# Fitting a minibinder to 6-phospho 3-hexuloisomerase

The binder covers a patch of bacterial 6-phospho 3-hexuloisomerase centred on the alanine-rich end of a helix. A second helix borders one side, while loops and strands border the other.

Target sequence: METSQYLSEVIKELQFVPQLISDTESEQLIHSIAAANKVFVAGAGRSGFMIRSLAMRLMHMGIQAYVVGETVTPGLSEGDLLIIGSGSGETKSLASMADKAKKLGASLALLTTSPESTIGKLADIIVKLPGAPKDPSNKNYQTIQPMGSLFEQTLLLYGDALVLRTMKLRKLTSESMYGQHANLE

Starting binder, 66 residues: SRARIWELARIVRRALRRNNPPAAIAYFRDHLSDENVALYRTFLRIYRRRFSPEDRAAAEAILRRR

The predicted pose of the binder on its target:
Amino acid sequence: METSQYLSEVIKELQFVPQLISDTESEQLIHSIAAANKVFVAGAGRSGFMIRSLAMRLMHMGIQAYVVGETVTPGLSEGDLLIIGSGSGETKSLASMADKAKKLGASLALLTTSPESTIGKLADIIVKLPGAPKDPSNKNYQTIQPMGSLFEQTLLLYGDALVLRTMKLRKLTSESMYGQHANLE
Amino acid sequence: SRARIWELARIVRRALRRNNPPAAIAYFRDHLSDENVALYRTFLRIYRRRFSPEDRAAAEAILRRR
């Protein structure tokens, strides 16, 4: 199988993602972003790259969005939102961040395959995403991809879909967002 | 509508940032609709420490009018 054929298989796996997304959970996340004073994002490894892309798009919409460094959350407080992207919901550094954010009175959102995880039990908002290598709740959903690749791809594309929905709610256009940030690029 | 979701959020967020829950509550009272009740509840959750027991009671009373 050639690279283009593998890409076709990856796209086929992703075609099942939309029917597994809760619009109720997504609207709760959007409302939390709208209400938050500041939005912080965190994730590990490739999930970290994907959630940072969401933060960039939030910033393009004029939202005060930041990527968490481990030790640089001075002033995280009530009114702020931490969004964690984690397939397992068990990453130790992310669980530590989640616990600290809750103790500081911030709201916590988790994008995960595992709502009942350690971080999931702390979260105020959970958006369940598909992409676990083995998901007992969805026996018709399988992946040929290694590790959390499907989750990570889903996280990126979900973030883009969330941005499109947010733009619709705000009556923004691509041109409007681009012009707002032209002097930064 | 009288206010869009995001415009409403911006105004209420500003009042809460200035530590003025009564102003936030008054603004929601004047603009509450089926389309924004979920946003109102989100603000009560996110800023929960800003609402004294009296302010929380006032905020919840608005929901009972719906």

All structures and all gains or losses in binding described here come from computation, with no experimental check.

In the binder's first helix, W6 lies against target A34, I63, T166 and R170. Its third helix runs across target H31, S32 and A35 toward the loop holding target E78 and G79. Each mutant is made from, and compared with, the template, meaning the best design so far. Residues belong to the binder unless labelled as the target's.

## The rim and the third helix

The first mutant carries R4D, in a loop where the arginine has no lasting contact with the target. Predicted stability is essentially unchanged, and the swap is set aside. D4 grazes target R170, while W6 and R13 gain contacts with target I33 and A35, respectively, apparently to little effect.

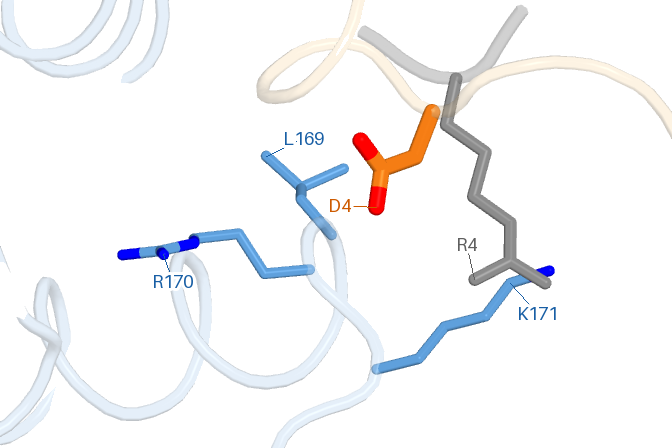
R4D, with the old side chain in gray, the new one in orange, and target L169, R170 and K171 in blue. In every panel, a dashed line is a polar contact in that particular model; the text follows the consensus of the predictions, so the two can differ.

L44V shortens a third-helix leucine that does not engage the target. The swap is predicted to destabilize the complex and is dropped. Valine makes no steady contact either, so the cause may lie within the binder: its branched β-carbon suits a helix less well.

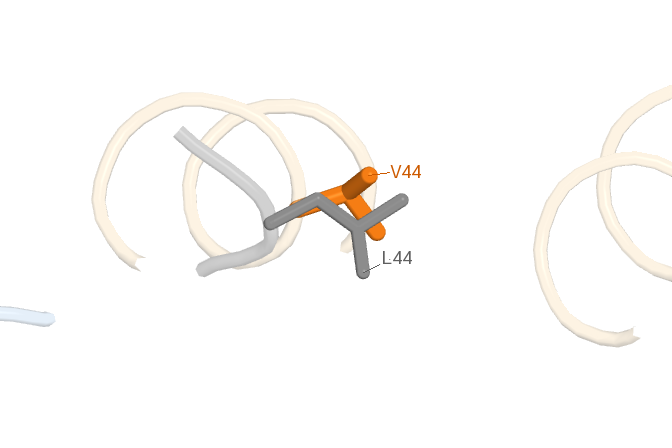
L44V, with no target residue near enough to draw.

F43Y adds a hydroxyl to a ring that rests on target A35. The prediction is a strongly destabilized complex, so the template stays. The mutant cannot be placed reliably on the target, which leaves no contacts to inspect. Possibly the hydroxyl is costly to bury beside an alanine.

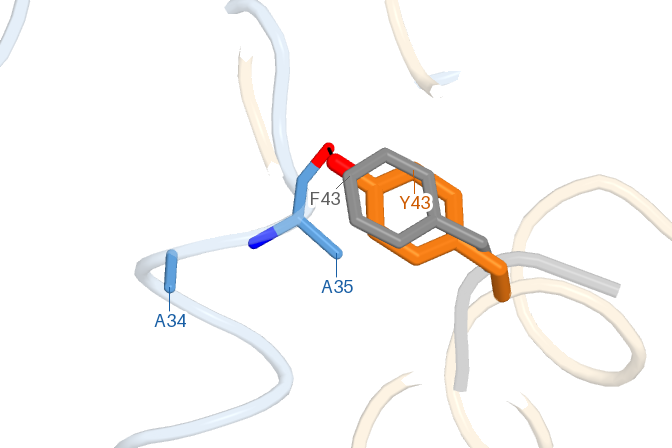
F43Y beside target A34 and A35.

The next mutant combines A15Y, A38G and Y47H. A15 has no target partner and A38 only brushes target H31, whereas Y47 hydrogen-bonds to the backbone of target A35 and N37 and leans on target G79. Together the swaps are predicted to stabilize the complex, and this mutant becomes the template.

H47 keeps the interactions with target A35 and G79, while Y15 and G38 add none. Elsewhere, the backbone of L39 gains a hydrogen bond to target H31, W6 reaches target I33, and R13 meets target A35, although R49 and R50 lose their backbone bonds to target E78. The smaller histidine may let the helix settle differently, but no swap can be credited alone.

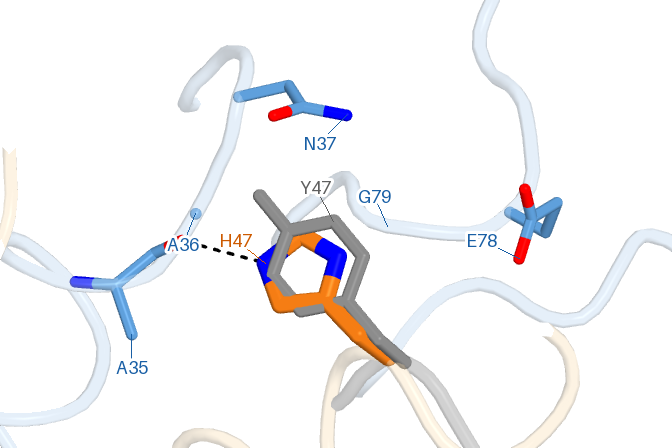
Y47H among target A35, A36, N37, E78 and G79.

L39M, F43Y and R49M alter residues that touch target H31, A35 and E78, respectively. This combination is predicted to destabilize the complex greatly and is discarded. M39 spreads onto target A34 and A35 but loses its backbone hydrogen bond, and R13 loses contact with target A35. Y43 stays on that alanine, and M49 extends to target G105. Given its earlier result, F43Y is a plausible contributor.

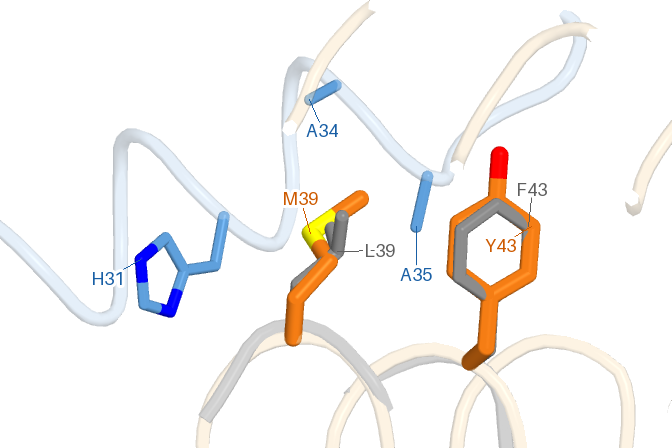
L39M and F43Y near target H31, A34 and A35.

## Where the first and third helices meet the target

R4D is now made on the template containing H47, where R4 still lacks a steady partner. Here it is predicted to stabilize the complex, and it is carried forward. D4 lightly touches target L169 and R170. Replacing a positive charge with a negative one near an arginine may help, but the earlier neutral result suggests that any benefit depends on the rest of the binder.

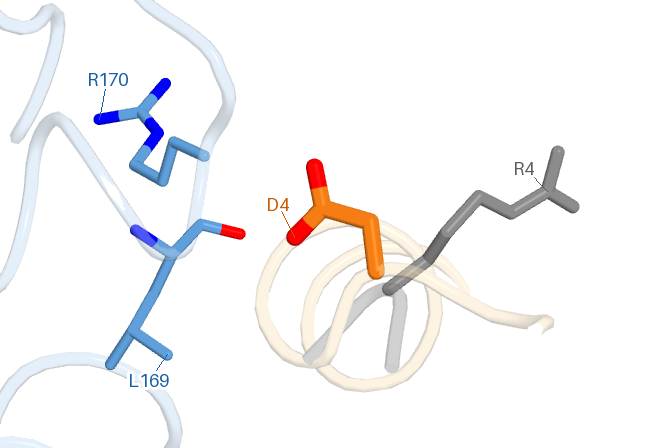
R4D next to target L169 and R170.

On this template, F43Y again modifies the ring lying against target A35. Destabilization is predicted, and phenylalanine is retained. Y43 keeps the contact, and R13 even gains a hydrogen bond to the backbone of target A36. The contacts do not explain the loss, though a poorly accommodated hydroxyl would fit every mutant containing Y43.

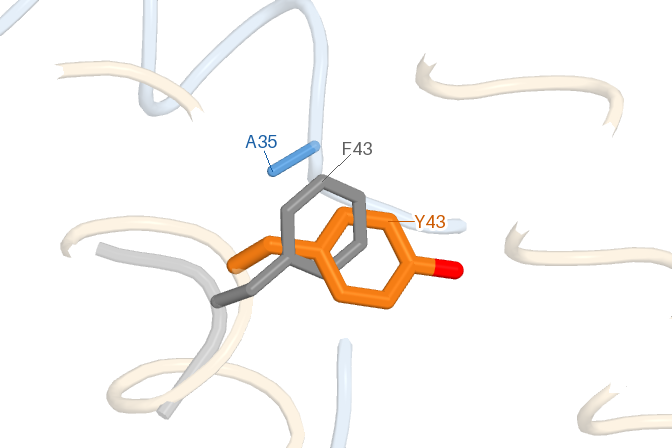
F43Y against target A35.

W6F, I46M and F51Y come together. W6 lies among target I30, I33, A34, I63, T166 and R170, I46 touches target S32 and G79, and F51 has no regular partner. The mutant is predicted to stabilize the complex and takes over as the template.

F6 keeps the tryptophan's contacts except for target I63. M46 reaches target S32, A35, A36 and S107, and its backbone hydrogen-bonds to that of target G79. R49 regains its backbone bond to target E78, while Y51 stays unengaged. Flexible methionine may follow this surface better than isoleucine, though its contribution is not isolated.

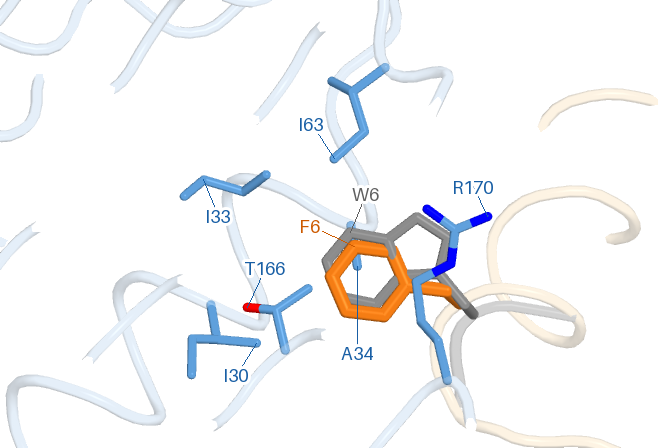
W6F amid target I30, I33, A34, I63, T166 and R170.

## Around target H31 and away from the interface

A3L, N20D and L39F change two loop residues without steady target contacts and the leucine that rests on target H31. Predicted stability is about the same, so the template stands. F39 preserves the backbone hydrogen bond and also reaches target A34 and A35. In the first helix, I5 and F6 gain contacts while A9 and R13 lose some, and these changes may cancel.

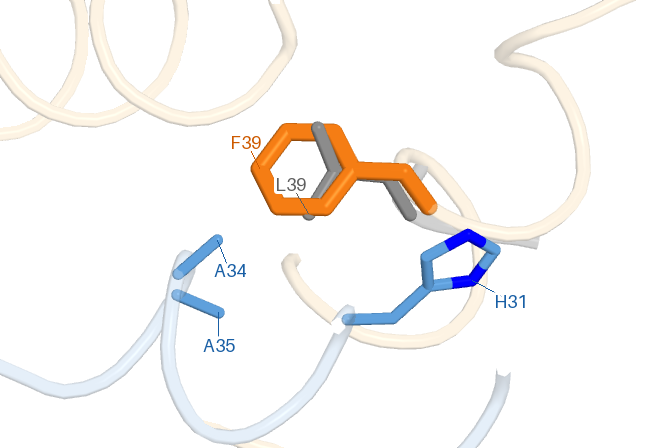
L39F with target H31, A34 and A35.

L39H alone replaces the same leucine on target H31. It is predicted to destabilize the complex and is not kept. H39 touches target H31 and A34 but lacks the backbone hydrogen bond. The first-helix contacts shift just as in the previous mutant, so the missing bond or the ring's polarity is the likelier cause.

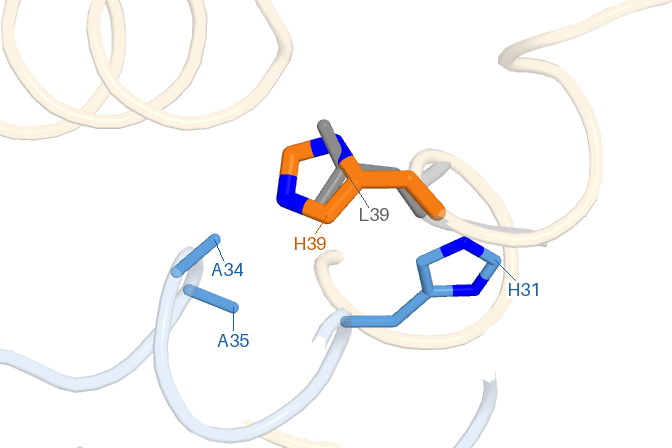
L39H near target H31, A34 and A35.

A58E introduces a charge in the fourth helix, where the alanine has no target partner. The computed effect is negligible, and A58 remains. Glutamate makes no lasting contact either, which probably explains the indifference.

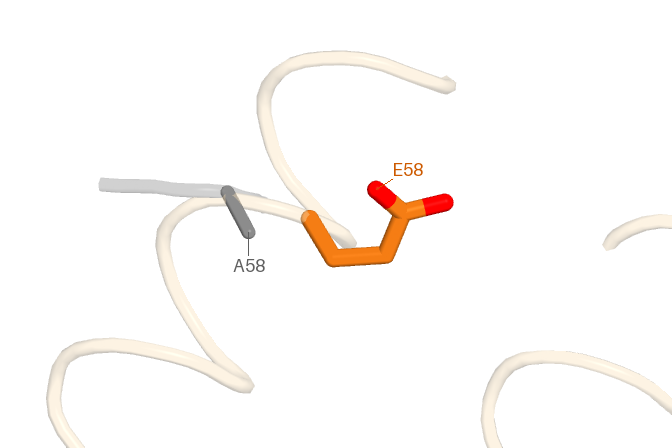
A58E, with no target residue within drawing range.

L39R puts a long, charged side chain in place of the leucine against target H31. A large destabilization is predicted, and the swap is rejected. No dependable bound arrangement emerges. One inference is that the nearby target alanines cannot compensate a charge for the water it would shed.

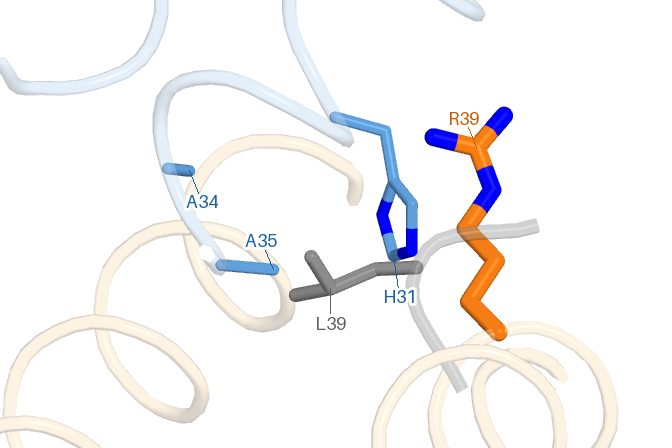
L39R alongside target H31, A34 and A35.

H31N changes the binder's own H31, a second-helix residue that does not engage the target. The complex is predicted to be about as stable as before, and the template is unchanged. Asparagine likewise finds no partner, consistent with a position outside the interface.

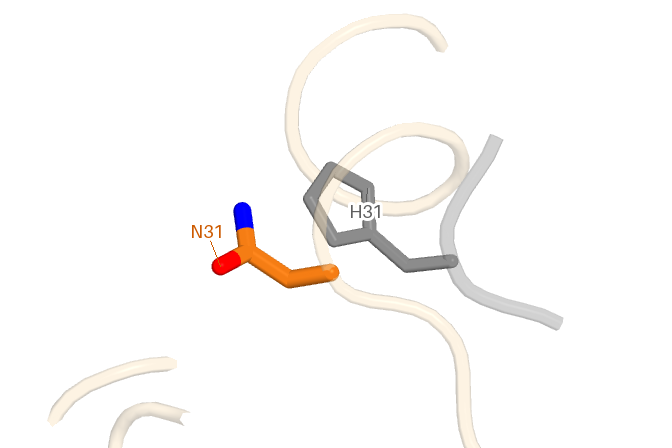
The binder's H31N swap, with no target residue close enough to show.

F28L, L39Y and D55Q alter the leucine on target H31 and two residues with no steady target contact. The trio is predicted to destabilize the complex severely and is dropped. Y39 makes the same contacts as F39 did, R13 loses target A35, and L28 and Q55 remain unengaged. The tyrosine hydroxyl may be unwelcome, or F28L may disturb the binder's fold; this mutant cannot separate the possibilities.

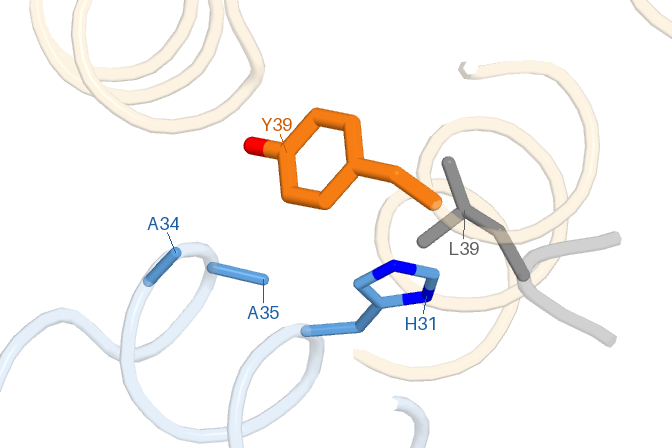
L39Y beside target H31, A34 and A35.

## The target's loops and strands

R45W, M46A and R49K lie along the third helix. R45 hydrogen-bonds to target S107, M46 spans target S32, A35, A36 and S107, and R49 touches and hydrogen-bonds to target E78. Predicted stability hardly moves, and the template is kept.

A46 makes only glancing contacts, and K49 loses the backbone bond. However, W45 lies against target D124 and hydrogen-bonds to it, R48 bonds to the backbone of target G105, and R50 forms a salt bridge with target E78. These gains may offset the loss of methionine.

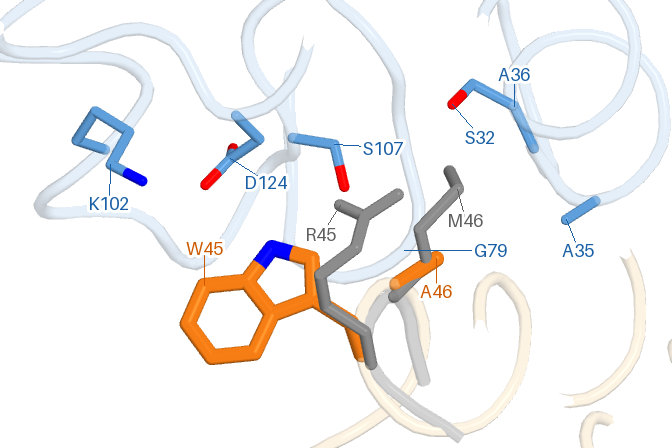
M46A and R45W with target S32, A35, A36, G79, K102, S107 and D124.

## The interface as a whole

The best design carries R4D, W6F, A15Y, A38G, I46M, Y47H and F51Y, and its complex is predicted to be far more stable than the starting one.

Final sequence: SRADIFELARIVRRYLRRNNPPAAIAYFRDHLSDENVGLYRTFLRMHRRRYSPEDRAAAEAILRRR

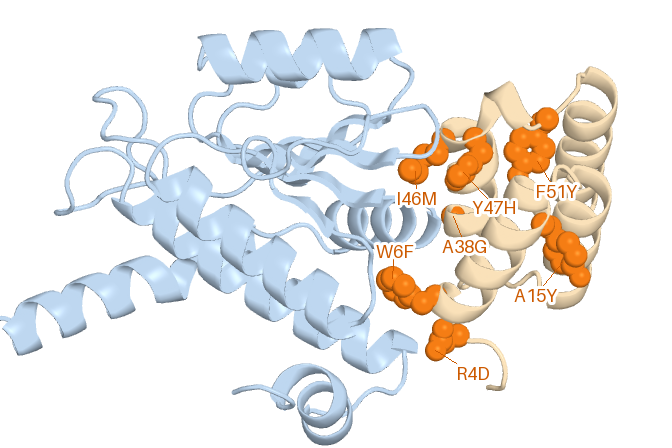
The final complex, with the target pale blue, the binder pale orange, and side chains that differ from the start as orange spheres.

Along the first helix, the predictions favor an aromatic residue at position 6, set against target I30, I33, A34, T166 and R170. A9 and R13 support it at target A34, and aspartate at position 4 can help near target R170, depending on context.

Along the third helix, they favor nonpolar side chains over target H31 and A35: leucine at 39, with phenylalanine apparently tolerated, and phenylalanine at 43. Methionine at 46 and histidine at 47 combine close contact with hydrogen bonds to the target's backbone, although each enters with other swaps, and M46 appears replaceable when its neighbours also change.

The predictions argue against tyrosine at 43, valine at 44, and histidine, arginine or possibly tyrosine at 39. They favor keeping the contact over the target's alanines nonpolar, with polar groups placed where the target's backbone or rim offers a partner.